# Shaping a minibinder for a cyanobacterial nucleotidyltransferase domain

The target is a polymerase beta nucleotidyltransferase domain-containing protein from Cyanophyceae, possibly just one domain of it. Its site combines a helical face, a neighbouring strand and a loop, with acidic residues in and around the last two.

Target sequence: MQSYILGARAREKVQLAQLKQRQNQGLEIAKQAAKLLRQEFGATRVILFGSMLKPHIHKNSDIDLAVWNLPKSDYFQAVGKLQGLSEFEIDLIEPDKAPAYIIEAIAQGIEI

Starting minibinder, 79 residues: MILRLFKRTAELIDDEGRVHVMPVQDGINIVSYLMRKYLGRNPEWRREIRELVNRVRSLSDGEAIEIDIEELEELLRRQ

Computed backbone of the complex, before any changes:
């Protein structure tokens, strides 16, 4: 009984560490995405929000970014390029088209 | 807005007629993003993307798959 419990706790600790490492990777990818949006597409403001800012992420957690002053004609070019940065799914949100619950989530985000 | 997928490149033609050329994978990523946006985690959309990739690989030089992004969004929204 004790040996099984110690083994289960060790497996859980490894899993939590892997999710933390993945979260750190997601934060770095988000910063790269924000830089790309500013430098290549002229965006003026990028906010990271959503699950990447939670204490614990899920294996399938997305990177949620809100972007200001991205020309409308460039939106899909930006989407295509951002998704090529990593295996993380990136959701690119234009605040002027977002529903109220997304606007509230963005308000709890961090500028990057 | 019109997305054209060629064997190795993609063209995105905006509403003003300007053409942006990108690697074909960037174009496929746009379609994948739209399908994920409207269909969620349903594994059916991954099958659709796999079929799209197979069609792109089968293109001859100069052939293209043309996608109207607004029409695709309308179709996906109704799913």
């Amino acid at each position: 009984m004790q040996s099984y419990i110690l083994g289960a706790r060790a497996r859980e600790k490894v899993q939590l560490a892997q999710l933390k490492q993945r979260q750190n990777q997601g934060l770095e990818i988000a910063k790269q995405a924000a830089k790309l949006l500013r430098q290549e597409f002229g965006a003026t403001r990028v906010i990271l929000f959503g699950s990447m800012l939670k204490p614990h992420i899920h294996k399938n957690s997305d990177i949620d970014l809100a972007v200001w002053n991205l020309p409308k004609s460039d939106y899909f070019q930006a989407v295509g390029k951002l998704q090529g940065l990593s295996e993380f799914e990136i959701d690119l949100i234009e605040p002027d088209k977002a529903p109220a619950y997304i606007i509230e989530a963005i308000a709890q985000g961090i500028e990057i | 807005m019109i997305l054209r997928l060629f064997k190795r490149t993609a063209e995105l033609i905006d509403d003003e007629g300007r053409v942006h050329v990108m690697p074909v994978q960037d174009g496929i990523n746009i379609v994948s993003y739209l399908m994920r946006k409207y269909l969620g985690r349903n594994p059916e959309w991954r099958r659709e993307i796999r079929e799209l990739v197979n069609r792109v690989r089968s293109l001859s030089d100069g052939e293209a798959i043309e996608i109207d992004i607004e029409e695709l969004e309308e179709l996906l929204r109704r799913q």

All structures and binding outcomes here come from computation rather than measurement.

At the start, the binder's first helix lies against the target helix. Binder I30 and L34, with I69 from the third helix, surround target F76, while binder D26 and N29 cover target G80. Binder Y33 and R36 reach the target strand, and binder H20 meets target Q77. Each candidate makes one or more swaps in the template, meaning the best binder so far.

## Along the target helix

Q: What does N29R, in the binder's first helix, do?

A: It is predicted to diminish binding greatly. The asparagine rests against target G80 and Q83 and hydrogen-bonds to the G80 backbone. With arginine, the binder cannot be placed reliably. Glycine lets a partner approach closely, which may leave too little room for so long a side chain.

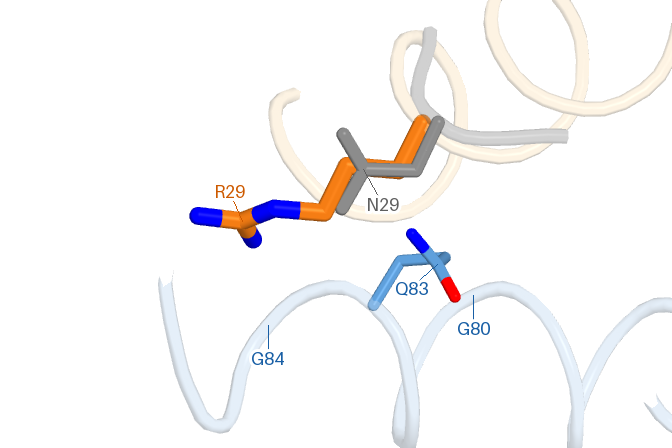
Binder N29R beside target G80, Q83 and G84, with the old side chain gray, the new one orange and target residues blue. In every panel, a dashed line is a polar contact in that particular model; the discussion ignores those that don't recur across predictions.

Q: How does H20S, on the binder's third strand, fare?

A: This swap is predicted to boost binding, and it enters the template. Histidine leans on target Q77 and hydrogen-bonds to it, whereas serine only grazes it. Losing contact does not explain the gain, though a smaller residue may ease crowding.

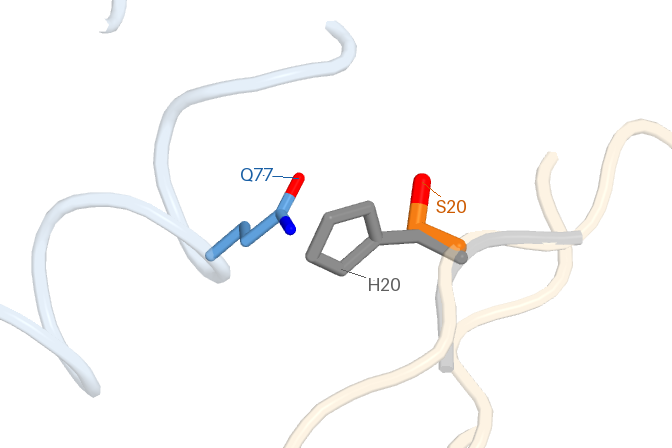
Binder H20S beside target Q77.

Q: What follows from D26E, in the first helix?

A: Binding is predicted to diminish. Glutamate keeps the aspartate's contact with target G80 and adds packing and a salt bridge with target K81. The longer, more flexible side chain may cost more to hold in place than those contacts repay.

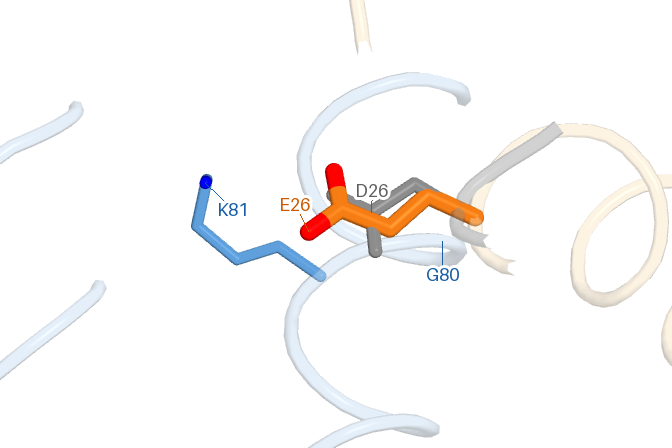
Binder D26E beside target G80 and K81.

Q: And M22L, on the third strand?

A: Predicted binding is about the same, so the template keeps methionine. Both hydrophobic side chains lie against target Q77, suggesting that either can cover it.

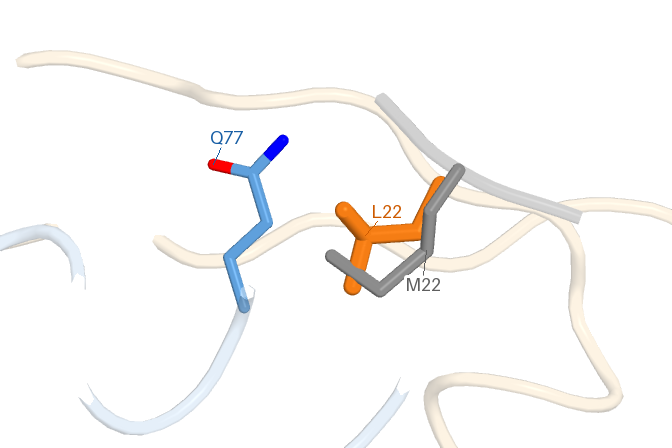
Binder M22L beside target Q77.

Q: What comes of I30M, in the first helix?

A: A large drop in binding is predicted. Isoleucine sits against the ring of target F76, but the methionine candidate has no dependable bound arrangement. Both residues are hydrophobic, so shape probably matters here.

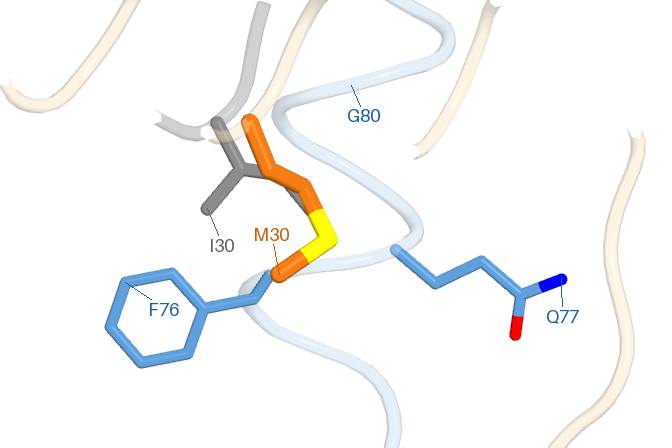
Binder I30M beside target F76, Q77 and G80.

Q: One helical turn along, what does L34I do?

A: It leaves predicted binding essentially unchanged and is not kept. Isoleucine touches target F76 as leucine does, so this position seems to tolerate different branching.

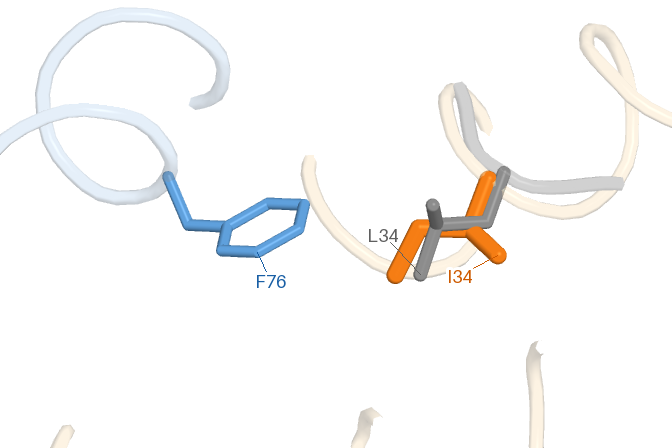
Binder L34I beside target F76.

## Around the target strand and acidic patch

Q: What happens when Y33V and R36F are made together in the first helix?

A: The pair is predicted to diminish binding sharply. Binder Y33 touches target V79 and hydrogen-bonds to target Y75 and the L92 backbone. Binder R36 forms salt bridges with target D62, E89 and D91, and hydrogen-bonds to the I90 backbone. Neither new side chain can make such polar contacts, and no trustworthy complex emerges. Each swap's share of the loss is unknown.

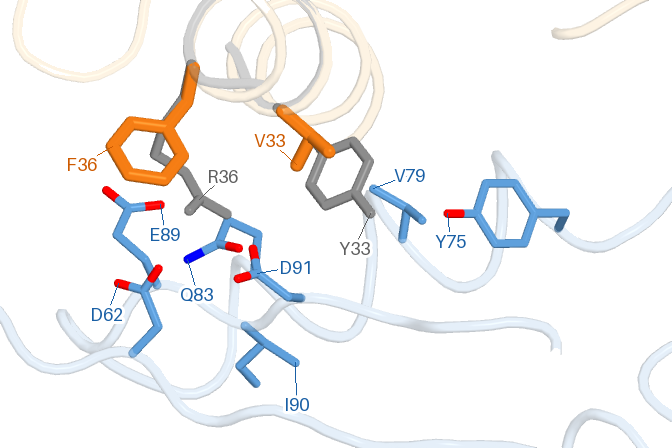
Binder Y33V and R36F, laid onto the earlier design's pose, with target D62, Y75, V79, Q83, E89, I90 and D91.

Q: How about P43K in the binder's second helix, with L72F in its third?

A: Together they are predicted to boost binding, and both join the template. Neither position holds a steady contact with the target, before or after. However, binder R41, in a loop, gains a salt bridge with target D62 and a hydrogen bond to the backbone of target N60. The swaps may reposition that loop, though neither can be credited alone.

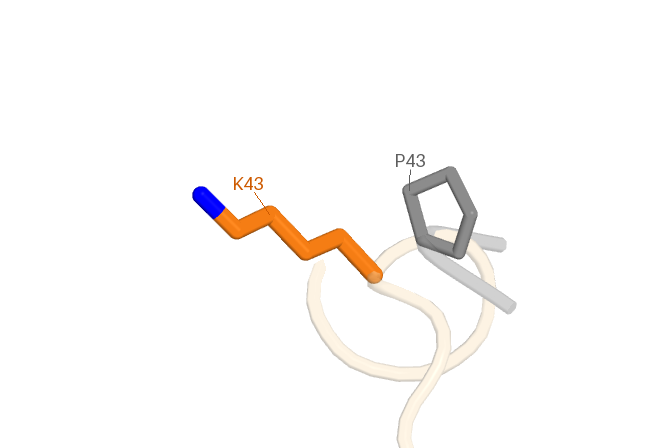
Binder P43K, with no target residue near enough to draw.

Q: What is the effect of R46P, in the second helix?

A: A boost in binding is predicted, and the proline is carried forward. The arginine's salt bridge with target E89 disappears, and proline makes no lasting target contact, but binder R41 now also packs against target N60. Proline restricts the backbone and may steady the nearby loop.

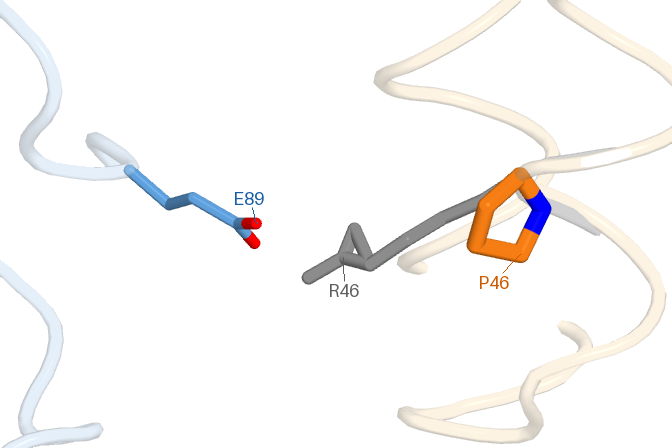
Binder R46P beside target E89.

## The binder's first helix and its strands

Q: Back in the first helix, how does D26S fare?

A: It is predicted to diminish binding greatly. Serine still touches target G80, yet binder N29 loses its packing there, and binder M1 loses contact with target S73. Since glutamate also falls short, aspartate's particular length and charge may help seat the binder.

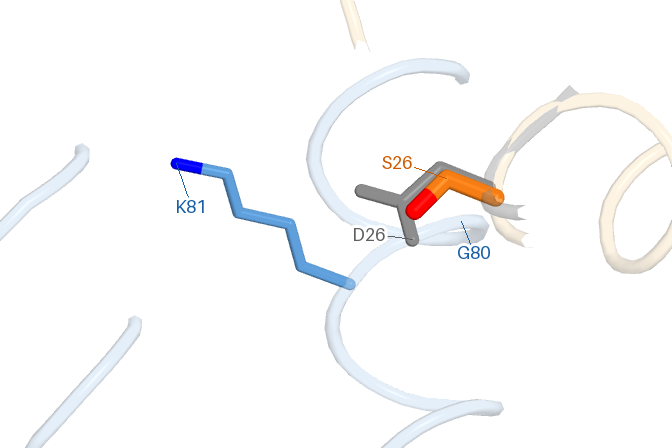
Binder D26S beside target G80 and K81.

Q: What does V21T do on the third strand?

A: Predicted binding holds about level, and valine stays. Either residue merely brushes target Q77. Binder R36 loses its hydrogen bond to the backbone of target I90, apparently at little cost.

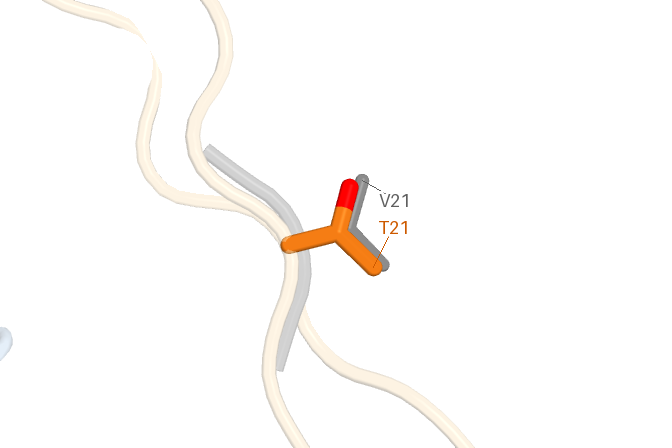
Binder V21T, with no target residue near enough to draw.

Q: What results from L12K, on the second strand, combined with Y33Q?

A: Binding is predicted to diminish steeply, with no convincing docked structure. Binder L12 lies against target F76 and Q77, where lysine would bring a charge into hydrophobic packing. Glutamine at binder position 33 probably cannot reach target Y75 and L92 as tyrosine does. Either swap, or both, could be responsible.

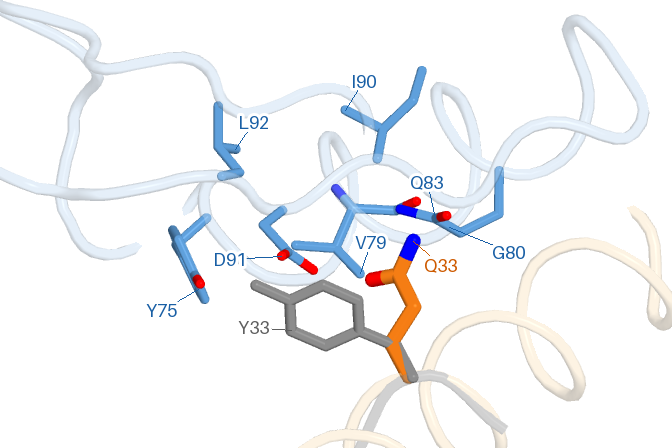
Binder Y33Q, laid onto the earlier design's pose, with target Y75, V79, G80, Q83, I90, D91 and L92.

## Facing target F76 and G80

Q: How does N29D compare with the template?

A: It is predicted to diminish binding severely, leaving the binder's placement uncertain. Aspartate matches asparagine in size but cannot donate a hydrogen bond to the backbone carbonyl of target G80. Its charge may also be costly to bury.

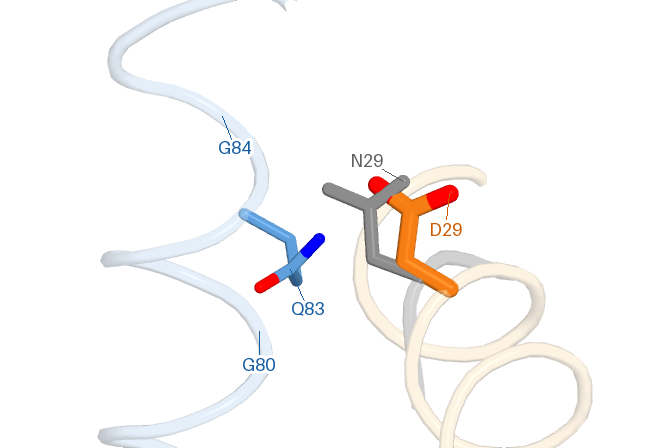
Binder N29D beside target G80, Q83 and G84.

Q: At the adjacent position, what does I30V do?

A: Little change in binding is predicted, so isoleucine remains. Valine is shorter but similarly branched, and it still meets target F76.

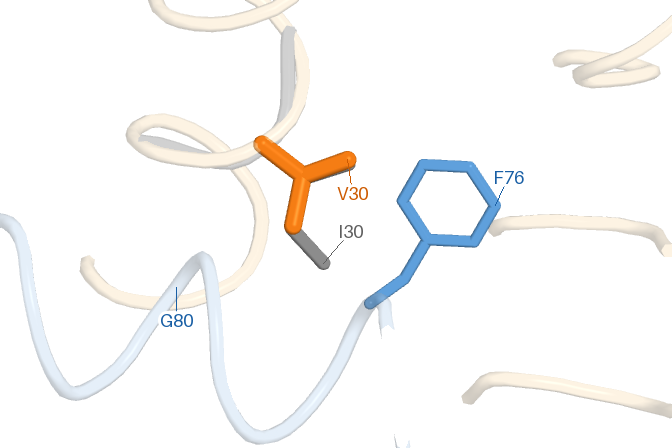
Binder I30V beside target F76 and G80.

Q: What does I30M do in the current template?

A: Once again it is predicted to diminish binding greatly, and the packing against target F76 gives way to an unreliable pose. Given valine's result, this position appears to prefer compact, beta-branched side chains.

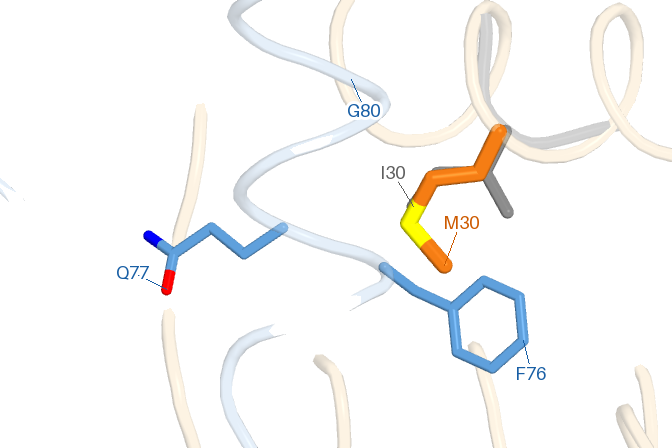
Binder I30M beside target F76, Q77 and G80.

Q: And what of N29H?

A: This swap is predicted to diminish binding, though less drastically than arginine or aspartate. Histidine preserves the hydrogen bond to the target G80 backbone and the packing against G80 and Q83, so the contacts do not explain the loss. Its ring may fit less comfortably than a small amide.

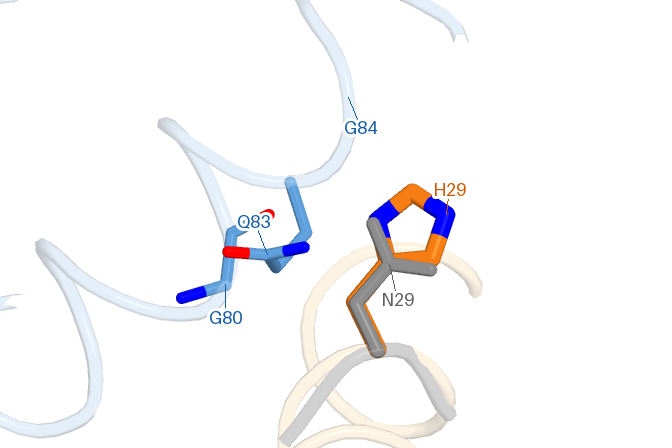
Binder N29H beside target G80, Q83 and G84.

## The whole interface

The best design carries H20S, P43K, R46P and L72F. It is predicted to bind far better than the start, with a confidently modelled interface.

Final sequence: MILRLFKRTAELIDDEGRVSVMPVQDGINIVSYLMRKYLGRNKEWPREIRELVNRVRSLSDGEAIEIDIEEFEELLRRQ

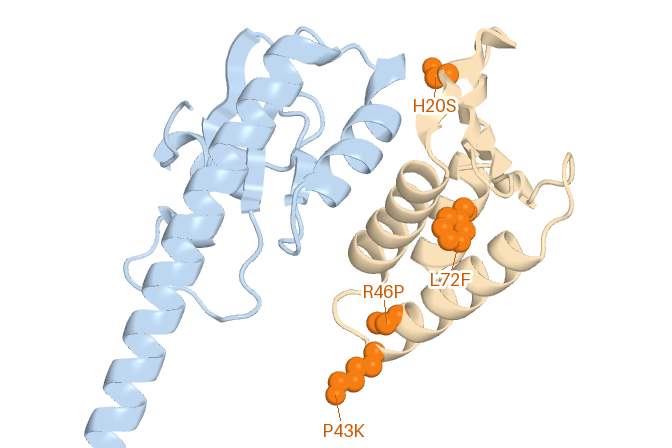
The final complex, with the target pale blue, the binder pale orange and side chains that differ from the start as orange spheres.

The predictions favor a hydrophobic cradle for target F76, built from binder M1, L12, I30, L34 and I69. Binder position 30 accepts isoleucine or valine, and 34 accepts leucine or isoleucine. Over target G80, they favor aspartate at binder position 26 and a small, neutral hydrogen-bond donor, asparagine, at 29. Near target Q77, they prefer serine to histidine at binder position 20, with methionine or leucine at 22.

Toward the target strand and acidic patch, they favor keeping binder Y33 for its ring and hydroxyl and R36 for its positive charge, although neither is swapped alone. They also favor binder R41 reaching target N60 and D62, an arrangement that accompanies binder K43, P46 and F72.

The predicted changes to avoid are methionine at binder position 30, bulk or charge at 29, and glutamate or serine at 26.